# Designing a minibinder for a bacterial DinB-like domain-containing protein

Our target was a bacterial DinB-like domain-containing protein.

Target sequence: MNNQMILTLITNGKDGLVGTFNAVPDDKLNWKPLDNGRTALDLFSEAAQTTKMVAEMSQSRGETKPSRELFGQMKTEREAWTKQIALDAMQTNFAALSAAIESLSEEELSQTVTLAMGGGMTLPLAGWIMMSYRTYVSRFAQINYIQTLYGDFDSH

Starting minibinder: SEILELMELLMELVIEEMFEDAKEFFEAFGEDDDDDDEKKQERIQIKMEMYAQEKRIMMRDMKSLMD

Computed backbone of the complex, before any changes:
């Protein structure tokens, strides 16, 4: 598997997410589209946290694996985050993920890693890394749709 | 290619999530609870629009890989 092609996709996803997040006015960061909906700040902050999680898994060649407890700790942690904390975390964590991806050989990217999440799913390490790409695209789509709900119909 | 296969897997995961959310909506529809059916339908509509945009972006990126 080609680490540069993976890095290109993930970088484009991250840049898109950062761009649309920066288009959210400060007074809309905590706006909820429904009573139990998620906010733009929560969605972005979660993506910054999962970036760190994937960076650590990649650095460890799959030895460090996320736990269900980690996701609860992440949720509690980001509840205190401001916009600037989230942006700084994404910058730091994405730099770490990028460096980890650049250090991985095609063979290491192809080694399978099994995680308990998803009912015990086995993927190549590259497959788990591409979950970060999916996270960026998913959170971009959600934040971009939130913008339409408060009346911003521009493409960001 | 191997990356296209991973992208197809991600797309299957998105589609499975869409079906699970739709299934939960149908199981909850018409229940005697605090939320009325209009609110339930609005929630699922918003989720489906978010999934649709996610799929459009992934399809664009998959097409770019084929070029």
């Amino acid at each position: 598997m080609n680490n540069q092609m993976i890095l290109t996709l993930i970088t484009n996803g991250k840049d898109g997410l950062v761009g649309t997040f920066n288009a959210v006015p400060d007074d809309k960061l905590n706006w909820k589209p429904l009573d139990n909906g998620r906010t733009a700040l929560d969605l972005f902050s979660e993506a910054a946290q999962t970036t760190k999680m994937v960076a650590e898994m990649s650095q460890s060649r799959g030895e460090t694996k996320p736990s269900r407890e980690l996701f609860g700790q992440m949720k509690t942690e980001r509840e205190a985050w401001t916009k600037q904390i989230a942006l700084d975390a994404m910058q730091t964590n994405f730099a770490a993920l990028s460096a980890a991806i650049e250090s991985l050989s095609e063979e290491e990217l192809s080694q399978t890693v099994t995680l308990a999440m998803g009912g015990g799913m086995t993927l190549p390490l590259a497959g788990w890394i591409m979950m970060s790409y999916r996270t960026y695209v998913s959170r971009f789509a959600q934040i971009n749709y939130i913008q339409t709900l408060y009346g911003d119909f521009d493409s960001h | 290619s191997e990356i296209l296969e991973l992208m197809e897997l991600l797309m299957e995961l998105v589609i499975e999530e869409m079906f699970e959310d739709a299934k939960e909506f149908f199981e909850a529809f018409g229940e005697d609870d605090d939320d009325d059916d209009e609110k339930k339908q609005e929630r699922i509509q918003i989720k489906m629009e978010m999934y649709a945009q996610e799929k459009r972006i992934m399809m664009r990126d998959m097409k770019s890989l084929m070029d």

Every structure and binding effect you will meet here was computed, and none was observed in an experiment.

## The second helix, facing Y145 and R134

We began with E49Q, in the binder's second helix, where the glutamate lay against the target's Y145. With this substitution, predicted affinity held about steady, and the starting design remained the current lead. The glutamine rested on the same tyrosine, which suggests that the contact depended more on the side chain's shape than on its charge.

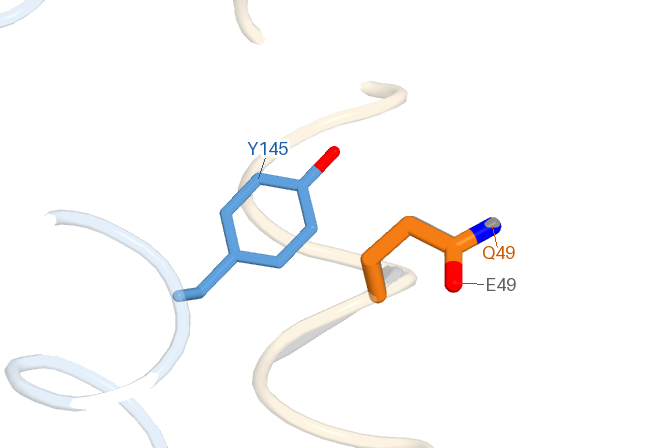
E49Q beside the target's Y145, with the old side chain in gray, the new one in orange and target residues in blue, as in all the close-ups. Each close-up shows one of several predicted models, with close polar atoms joined by dashes; the text goes by what most predictions agree on, which may be fewer bonds.

Trial 2 was E54P/D61N. On the same helix, E54 formed a salt bridge with the target's R134 and touched S138, while D61 hydrogen-bonded to the target's Y133 and lay against it. This variant was one to drop: it was predicted to bind far worse. No reliable pose emerged. Proline removes the charge and tends to disrupt a helix, so it was the natural suspect, but we could not separate its effect from that of D61N.

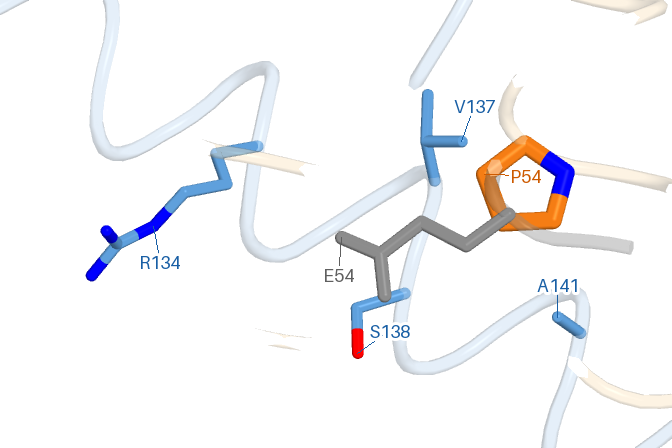
E54P with the target's R134, V137, S138 and A141.

## The first helix at L123

Trial 3 made the substitution L9I in the binder's first helix, where the leucine met L123 on a strand of the target. In the model, this variant engaged the target more strongly than the starting design did, and it became the current lead. The isoleucine kept the L123 contact, and the binder's L6 now also reached the target's P124. Branching closer to the backbone may have let this hydrophobic patch settle more snugly.

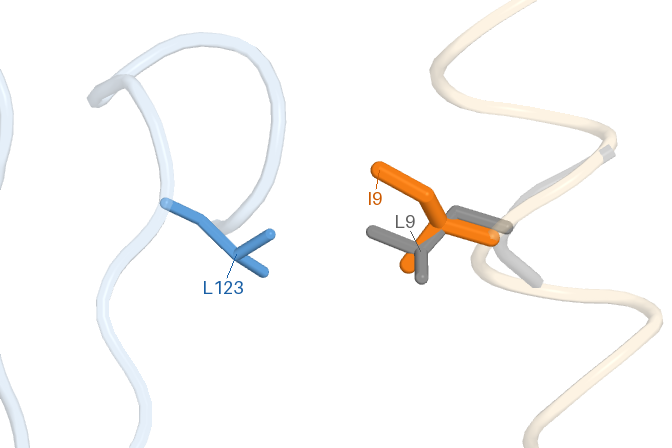
L9I next to the target's L123.

## The target's N-terminus and the surface around R134

Trial 4 was E2N/E54L. The binder's E2 touched the target's M1 and hydrogen-bonded to its backbone, while sitting near the like-charged E106 of the target; E54 was paired with R134. Modeled together, the substitutions appeared to impair binding severely, and the complex had no trustworthy arrangement. Leucine cannot form a salt bridge, which probably mattered, though E2N may have contributed.

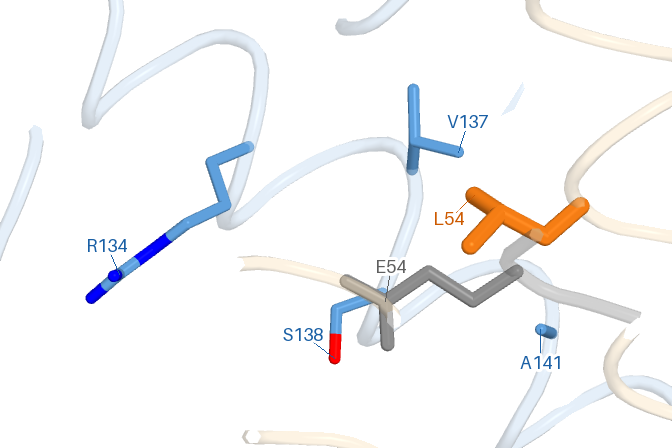
E54L with the target's R134, V137, S138 and A141.

Then came I3D/R43Q. I3, in the binder's first helix, nestled against the target's M5 and I6, and R43, in the second, lay along the target's loop residues L34 and N36. With this pair, predicted affinity fell steeply, and the binder could not be placed with confidence. Putting a charge against hydrophobic side chains is usually costly, so I3D offered a plausible explanation, but neither substitution was tested alone.

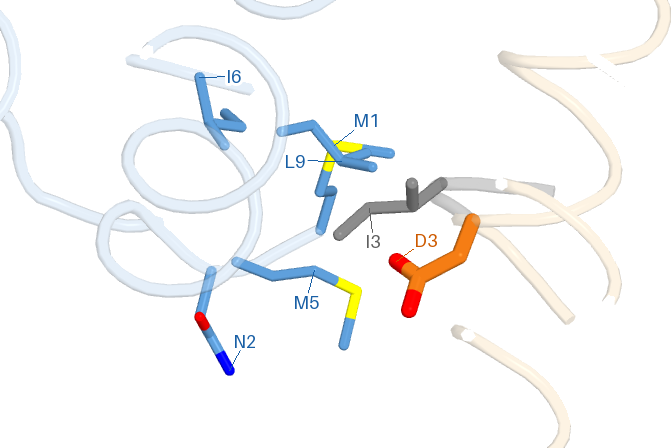
I3D with the target's M1, N2, M5, I6 and L9.

Trial 6 was M50L/Y51D, at neighboring positions in the second helix. M50 rested on the target's Q142 and Y145, whereas Y51 only grazed R134. The variant was set aside, with a much poorer binding prediction and no dependable pose. A branched leucine might have fitted badly where a flexible methionine had been, or the tyrosine might have been supporting the binder's own fold. The contacts did not settle it.

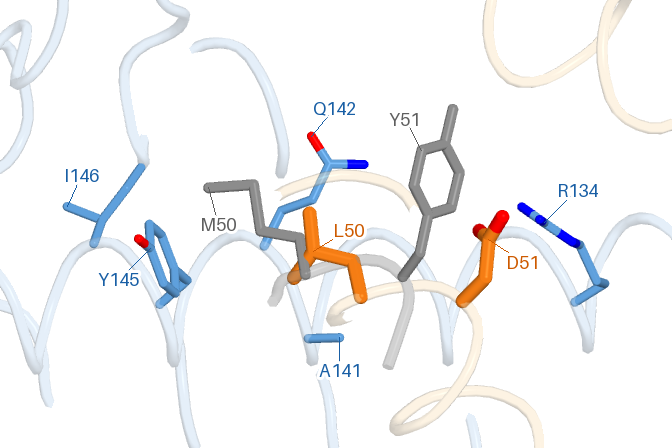
M50L/Y51D with the target's R134, A141, Q142, Y145 and I146.

In trial 7, E54F replaced the glutamate that paired with the target's R134 and touched S138. This variant was predicted to engage the target far less strongly than the current lead did, and it found no convincing pose. Notice that nothing else had changed, so position 54 alone was responsible. An aromatic ring can stack against arginine, but here it apparently could not stand in for a carboxylate.

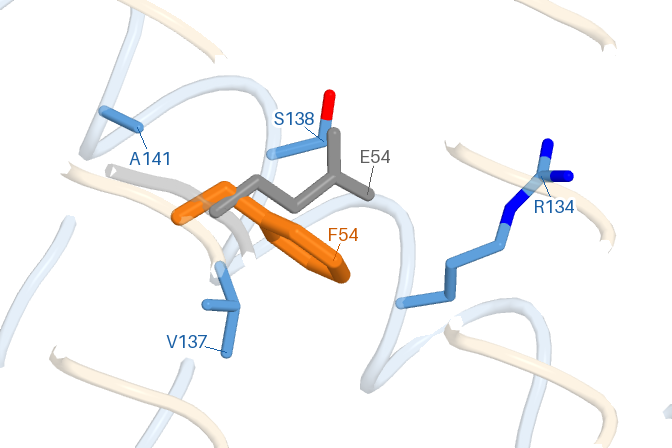
E54F with the target's R134, V137, S138 and A141.

The target's R134 also formed a salt bridge with E17, on the binder's first helix, and trial 8 made the substitution E17A. When modeled, it appeared to weaken binding greatly. The alanine scarcely reached R134. Elsewhere, the binder's E54 picked up the target's V137, while L6 lost the target's M1 and R43 lost N36. The likely lesson was that R134 needed an acidic partner from each helix, and that these pairings helped seat the rest of the binder.

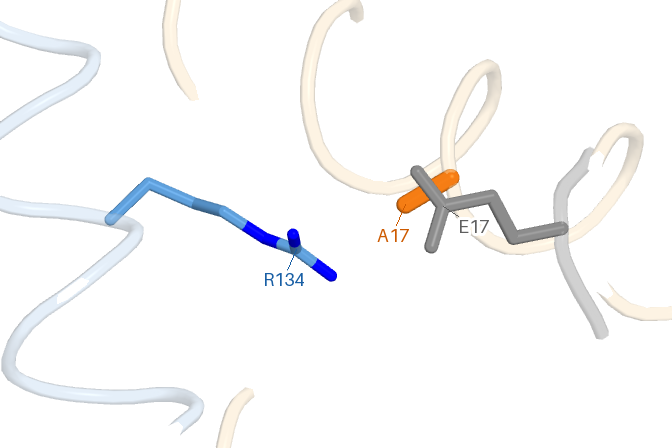
E17A beside the target's R134.

Trial 9 was E2V/E54Y, replacing the binder's glutamate at the target's M1 and its glutamate at R134 and S138. With these substitutions, computed affinity dropped sharply, and the pose was left uncertain. Tyrosine offers a hydroxyl but is normally uncharged, so the result was consistent with E54F. Whatever E2V did could not be read separately.

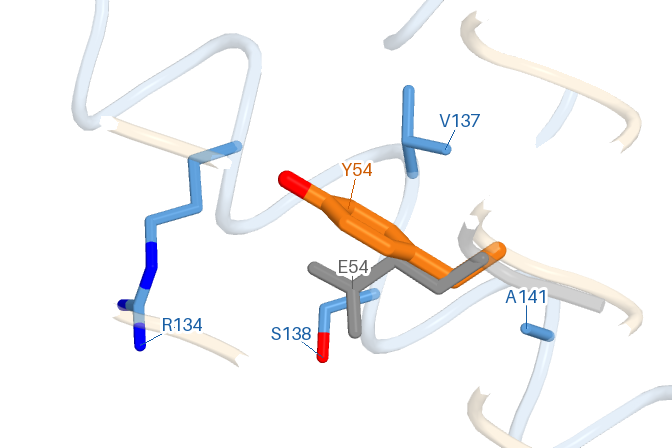
E54Y with the target's R134, V137, S138 and A141.

Trial 10, I3V/E54D, shortened two binder side chains while keeping their character: the isoleucine against the target's M5 and I6, and the glutamate paired with R134. This variant was discarded too, as it was expected to bind far worse and had no credible pose. Aspartate kept the charge but may have lacked the reach. That would fit every replacement tried at position 54, although a looser fit from I3V could also have played a part.

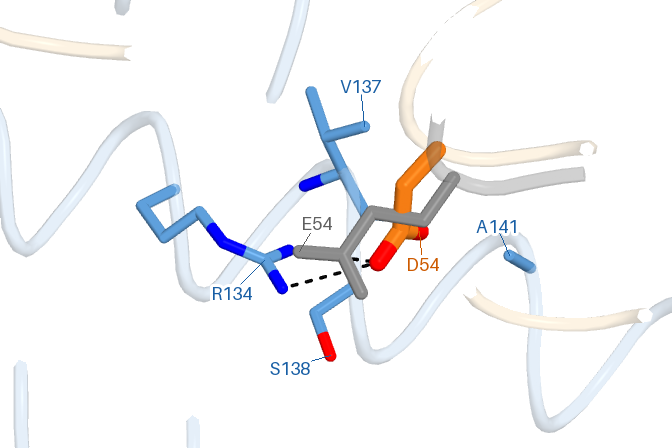
E54D with the target's R134, V137, S138 and A141.

## Packing along the target's helices

In trial 11, I57F changed a second-helix residue that sat against the target's V137 and F140. The variant was predicted to engage the target less strongly than the current lead did. Yet the phenylalanine kept those contacts and added A141. So touching more of the target was no guarantee of a gain; perhaps the rigid ring fitted this spot less comfortably than isoleucine.

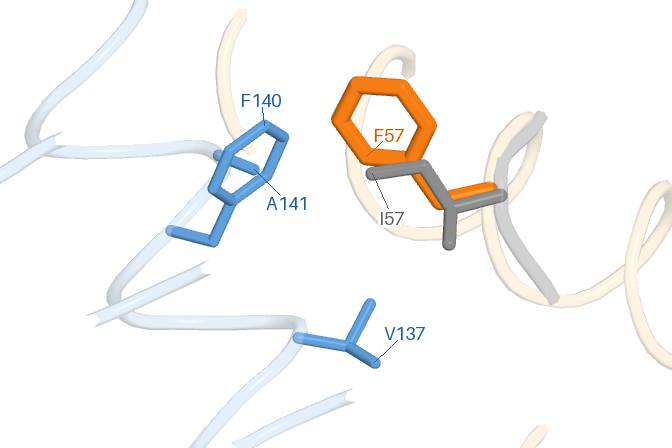
I57F with the target's V137, F140 and A141.

Trial 12 was L6D/E42G. The binder's L6 was tucked among the target's M1, P124, A126 and G127, while E42, in the second helix, merely brushed L34. In the model, the pair appeared to damage binding badly, leaving no well-defined pose. Aspartate would bring a charge into a nonpolar patch, and glycine can loosen a helix. Either or both could have been responsible.

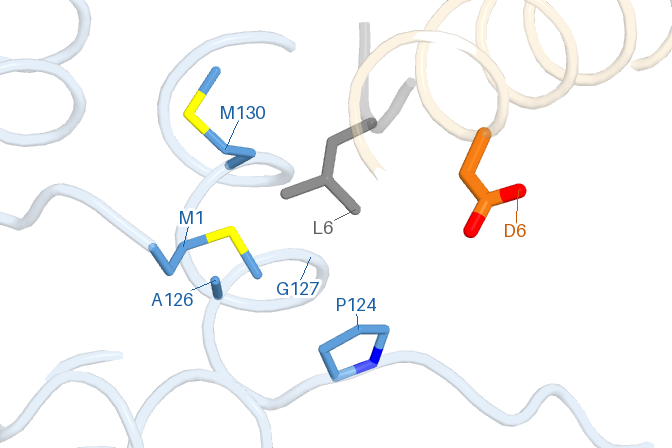
L6D, with the variant overlaid on the earlier design's pose, among the target's M1, P124, A126, G127 and M130.

Next was M7A/D37E. M7, in the binder's first helix, lay across the target's M130 and Y133, and D37, in the second, had no lasting contact with the target. With these changes, predicted affinity fell a long way, and the binder's placement became unreliable. Losing the methionine's hydrophobic bulk seemed the likelier cause, since D37E was a mild change outside the contact surface, but the trial did not isolate it.

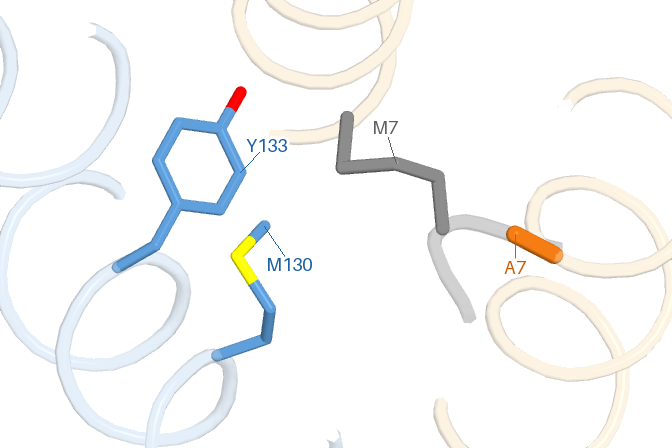
M7A, with the variant overlaid on the earlier design's pose, beside the target's M130 and Y133.

## Around A141 and Y145, and the loop at L34

Trial 14 was M50S, at the binder's methionine resting on the target's Q142 and Y145. This one was not kept, since it was predicted to bind worse. The serine only skimmed A141 and Q142 and no longer reached Y145. The binder's R43 also lost the target's N36, while E54 gained V137 and D61 gained the target's L9. Serine was probably too short to fill the space.

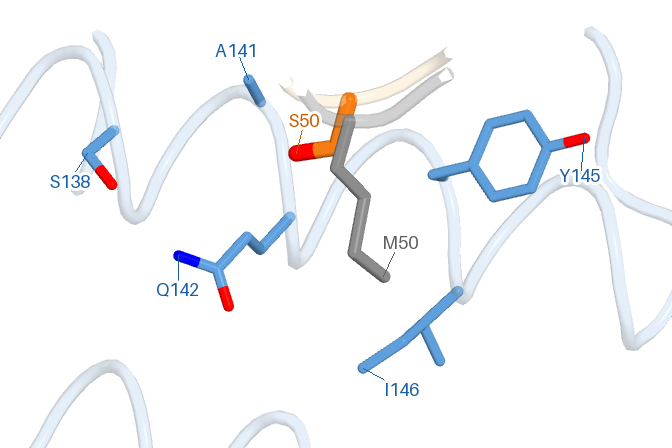
M50S with the target's S138, A141, Q142, Y145 and I146.

Trial 15 was E42A/Q53I, both in the second helix. In the current lead, E42 had only a glancing contact with the target's L34, and Q53 leaned on the target's A141. The variant was computed to engage the target more strongly, so it became the current lead, carrying L9I with it. A42 still just brushed L34, while I53 touched Y145 as well as A141. A hydrophobic side chain plausibly suited that methyl group and aromatic ring, but alanine also favors helices, and the credit belonged to the pair.

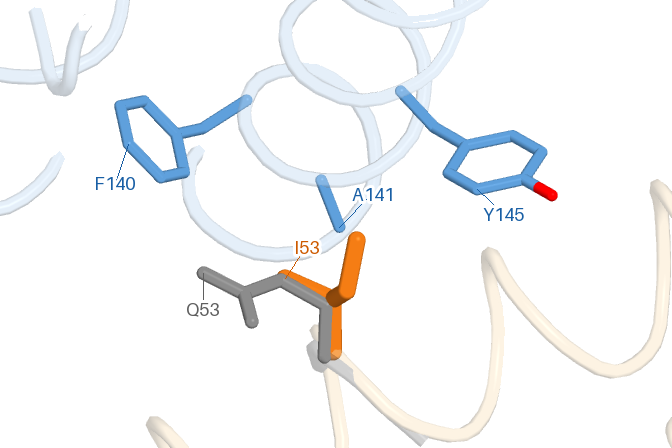
Q53I with the target's F140, A141 and Y145.

Trial 16 was E17A/R43K, changing the first-helix glutamate paired with the target's R134 and the arginine lying along its L34 and N36. Modeled on the current lead, the pair appeared to impair binding heavily, and the pose shifted. A17 made no steady contact, though K43 kept L34 and hydrogen-bonded to N36. The binder's I9 left L123, and E2 lost its hydrogen bond to M1 and moved away from E106, while L65 reached the target's L9. E17A had produced a large predicted loss by itself, so the missing salt bridge was probably explanation enough.

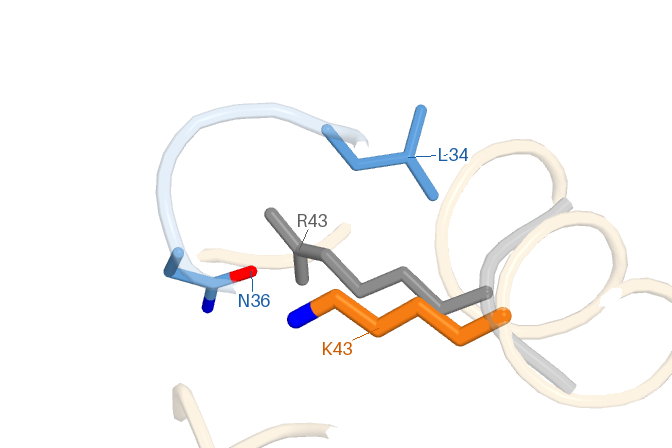
R43K with the target's L34 and N36.

## Position 16 and the Y145 face

Trial 17 was E16Q, at a first-helix residue with no persistent target contact. With this substitution, predicted affinity stayed about level, and the current lead was unchanged. The glutamine made no steady contact either, although the binder's L65 met the target's L9 and E2 no longer sat near E106. Compare this with E17 next door: a glutamate's charge seemed to count when it had a partner on the target.

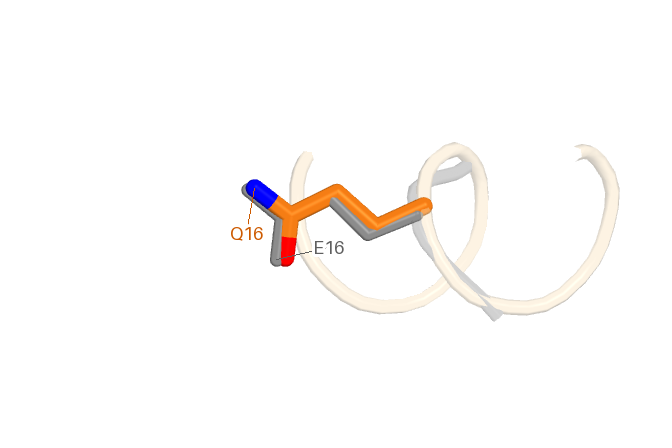
E16Q, with no target residue near enough to be drawn.

Trial 18 was E49Q/M50Q. Both original binder residues lay against the target's Y145, and M50 also touched Q142. The prediction showed no real gain or loss, so the current lead stayed. The glutamines preserved those contacts, and Q50 added a hydrogen bond to the backbone of Q142. Together with M50S, this suggested that position 50 needed length, and that a long, unbranched polar side chain could serve about as well as methionine.

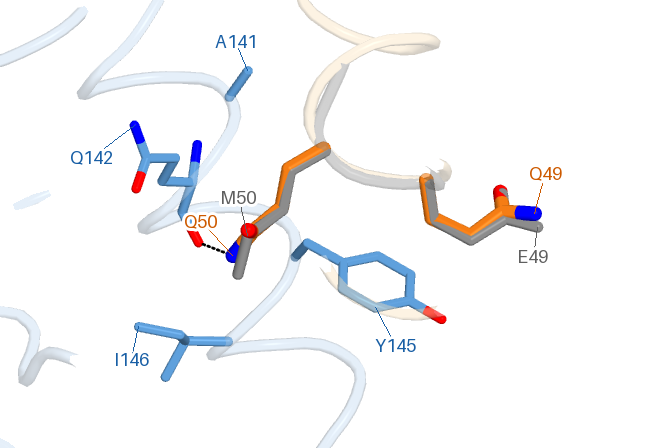
E49Q/M50Q with the target's A141, Q142, Y145 and I146.

## What the target wants from a binder

The best design overall carried L9I/E42A/Q53I. It was predicted to bind better than the starting design, and its interface was modeled with confidence.

Final sequence: SEILELMEILMELVIEEMFEDAKEFFEAFGEDDDDDDEKKQARIQIKMEMYAIEKRIMMRDMKSLMD

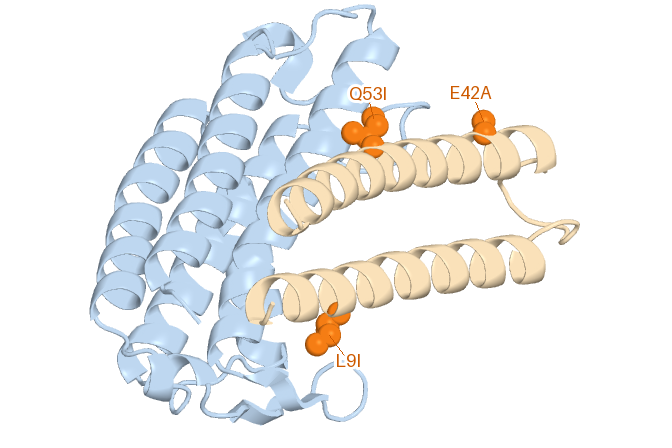
The whole final complex, with the target in pale blue, the binder in pale orange and the side chains that differ from the start as orange spheres.

So what should you take away? Above all, the predictions favored glutamates at binder positions 17 and 54, both forming salt bridges with the target's R134. Every variant that replaced either one was predicted to bind far worse, and single substitutions showed this at each position.

Along the first helix, the models favored hydrophobic side chains: I3 against the target's M5 and I6, L6 by P124, A126 and G127, M7 on M130 and Y133, and isoleucine over leucine at position 9, against L123. The evidence at positions 3, 6 and 7 came only from paired substitutions. The binder's L10, L13 and V14 completed this surface but were never varied.

Along the second helix, they favored a long side chain at position 50, isoleucine at 53 against the target's A141 and Y145, tested together with alanine at 42, and isoleucine over phenylalanine at 57. The binder's D61 hydrogen-bonded to the target's Y133, but its own contribution was not isolated. Positions 16 and 49 tolerated glutamine.

The things to avoid, on these predictions, were taking either glutamate away from R134, cutting position 50 down to serine, putting a bulky ring at 57 and, more tentatively, placing charged or small residues in the first helix's hydrophobic face.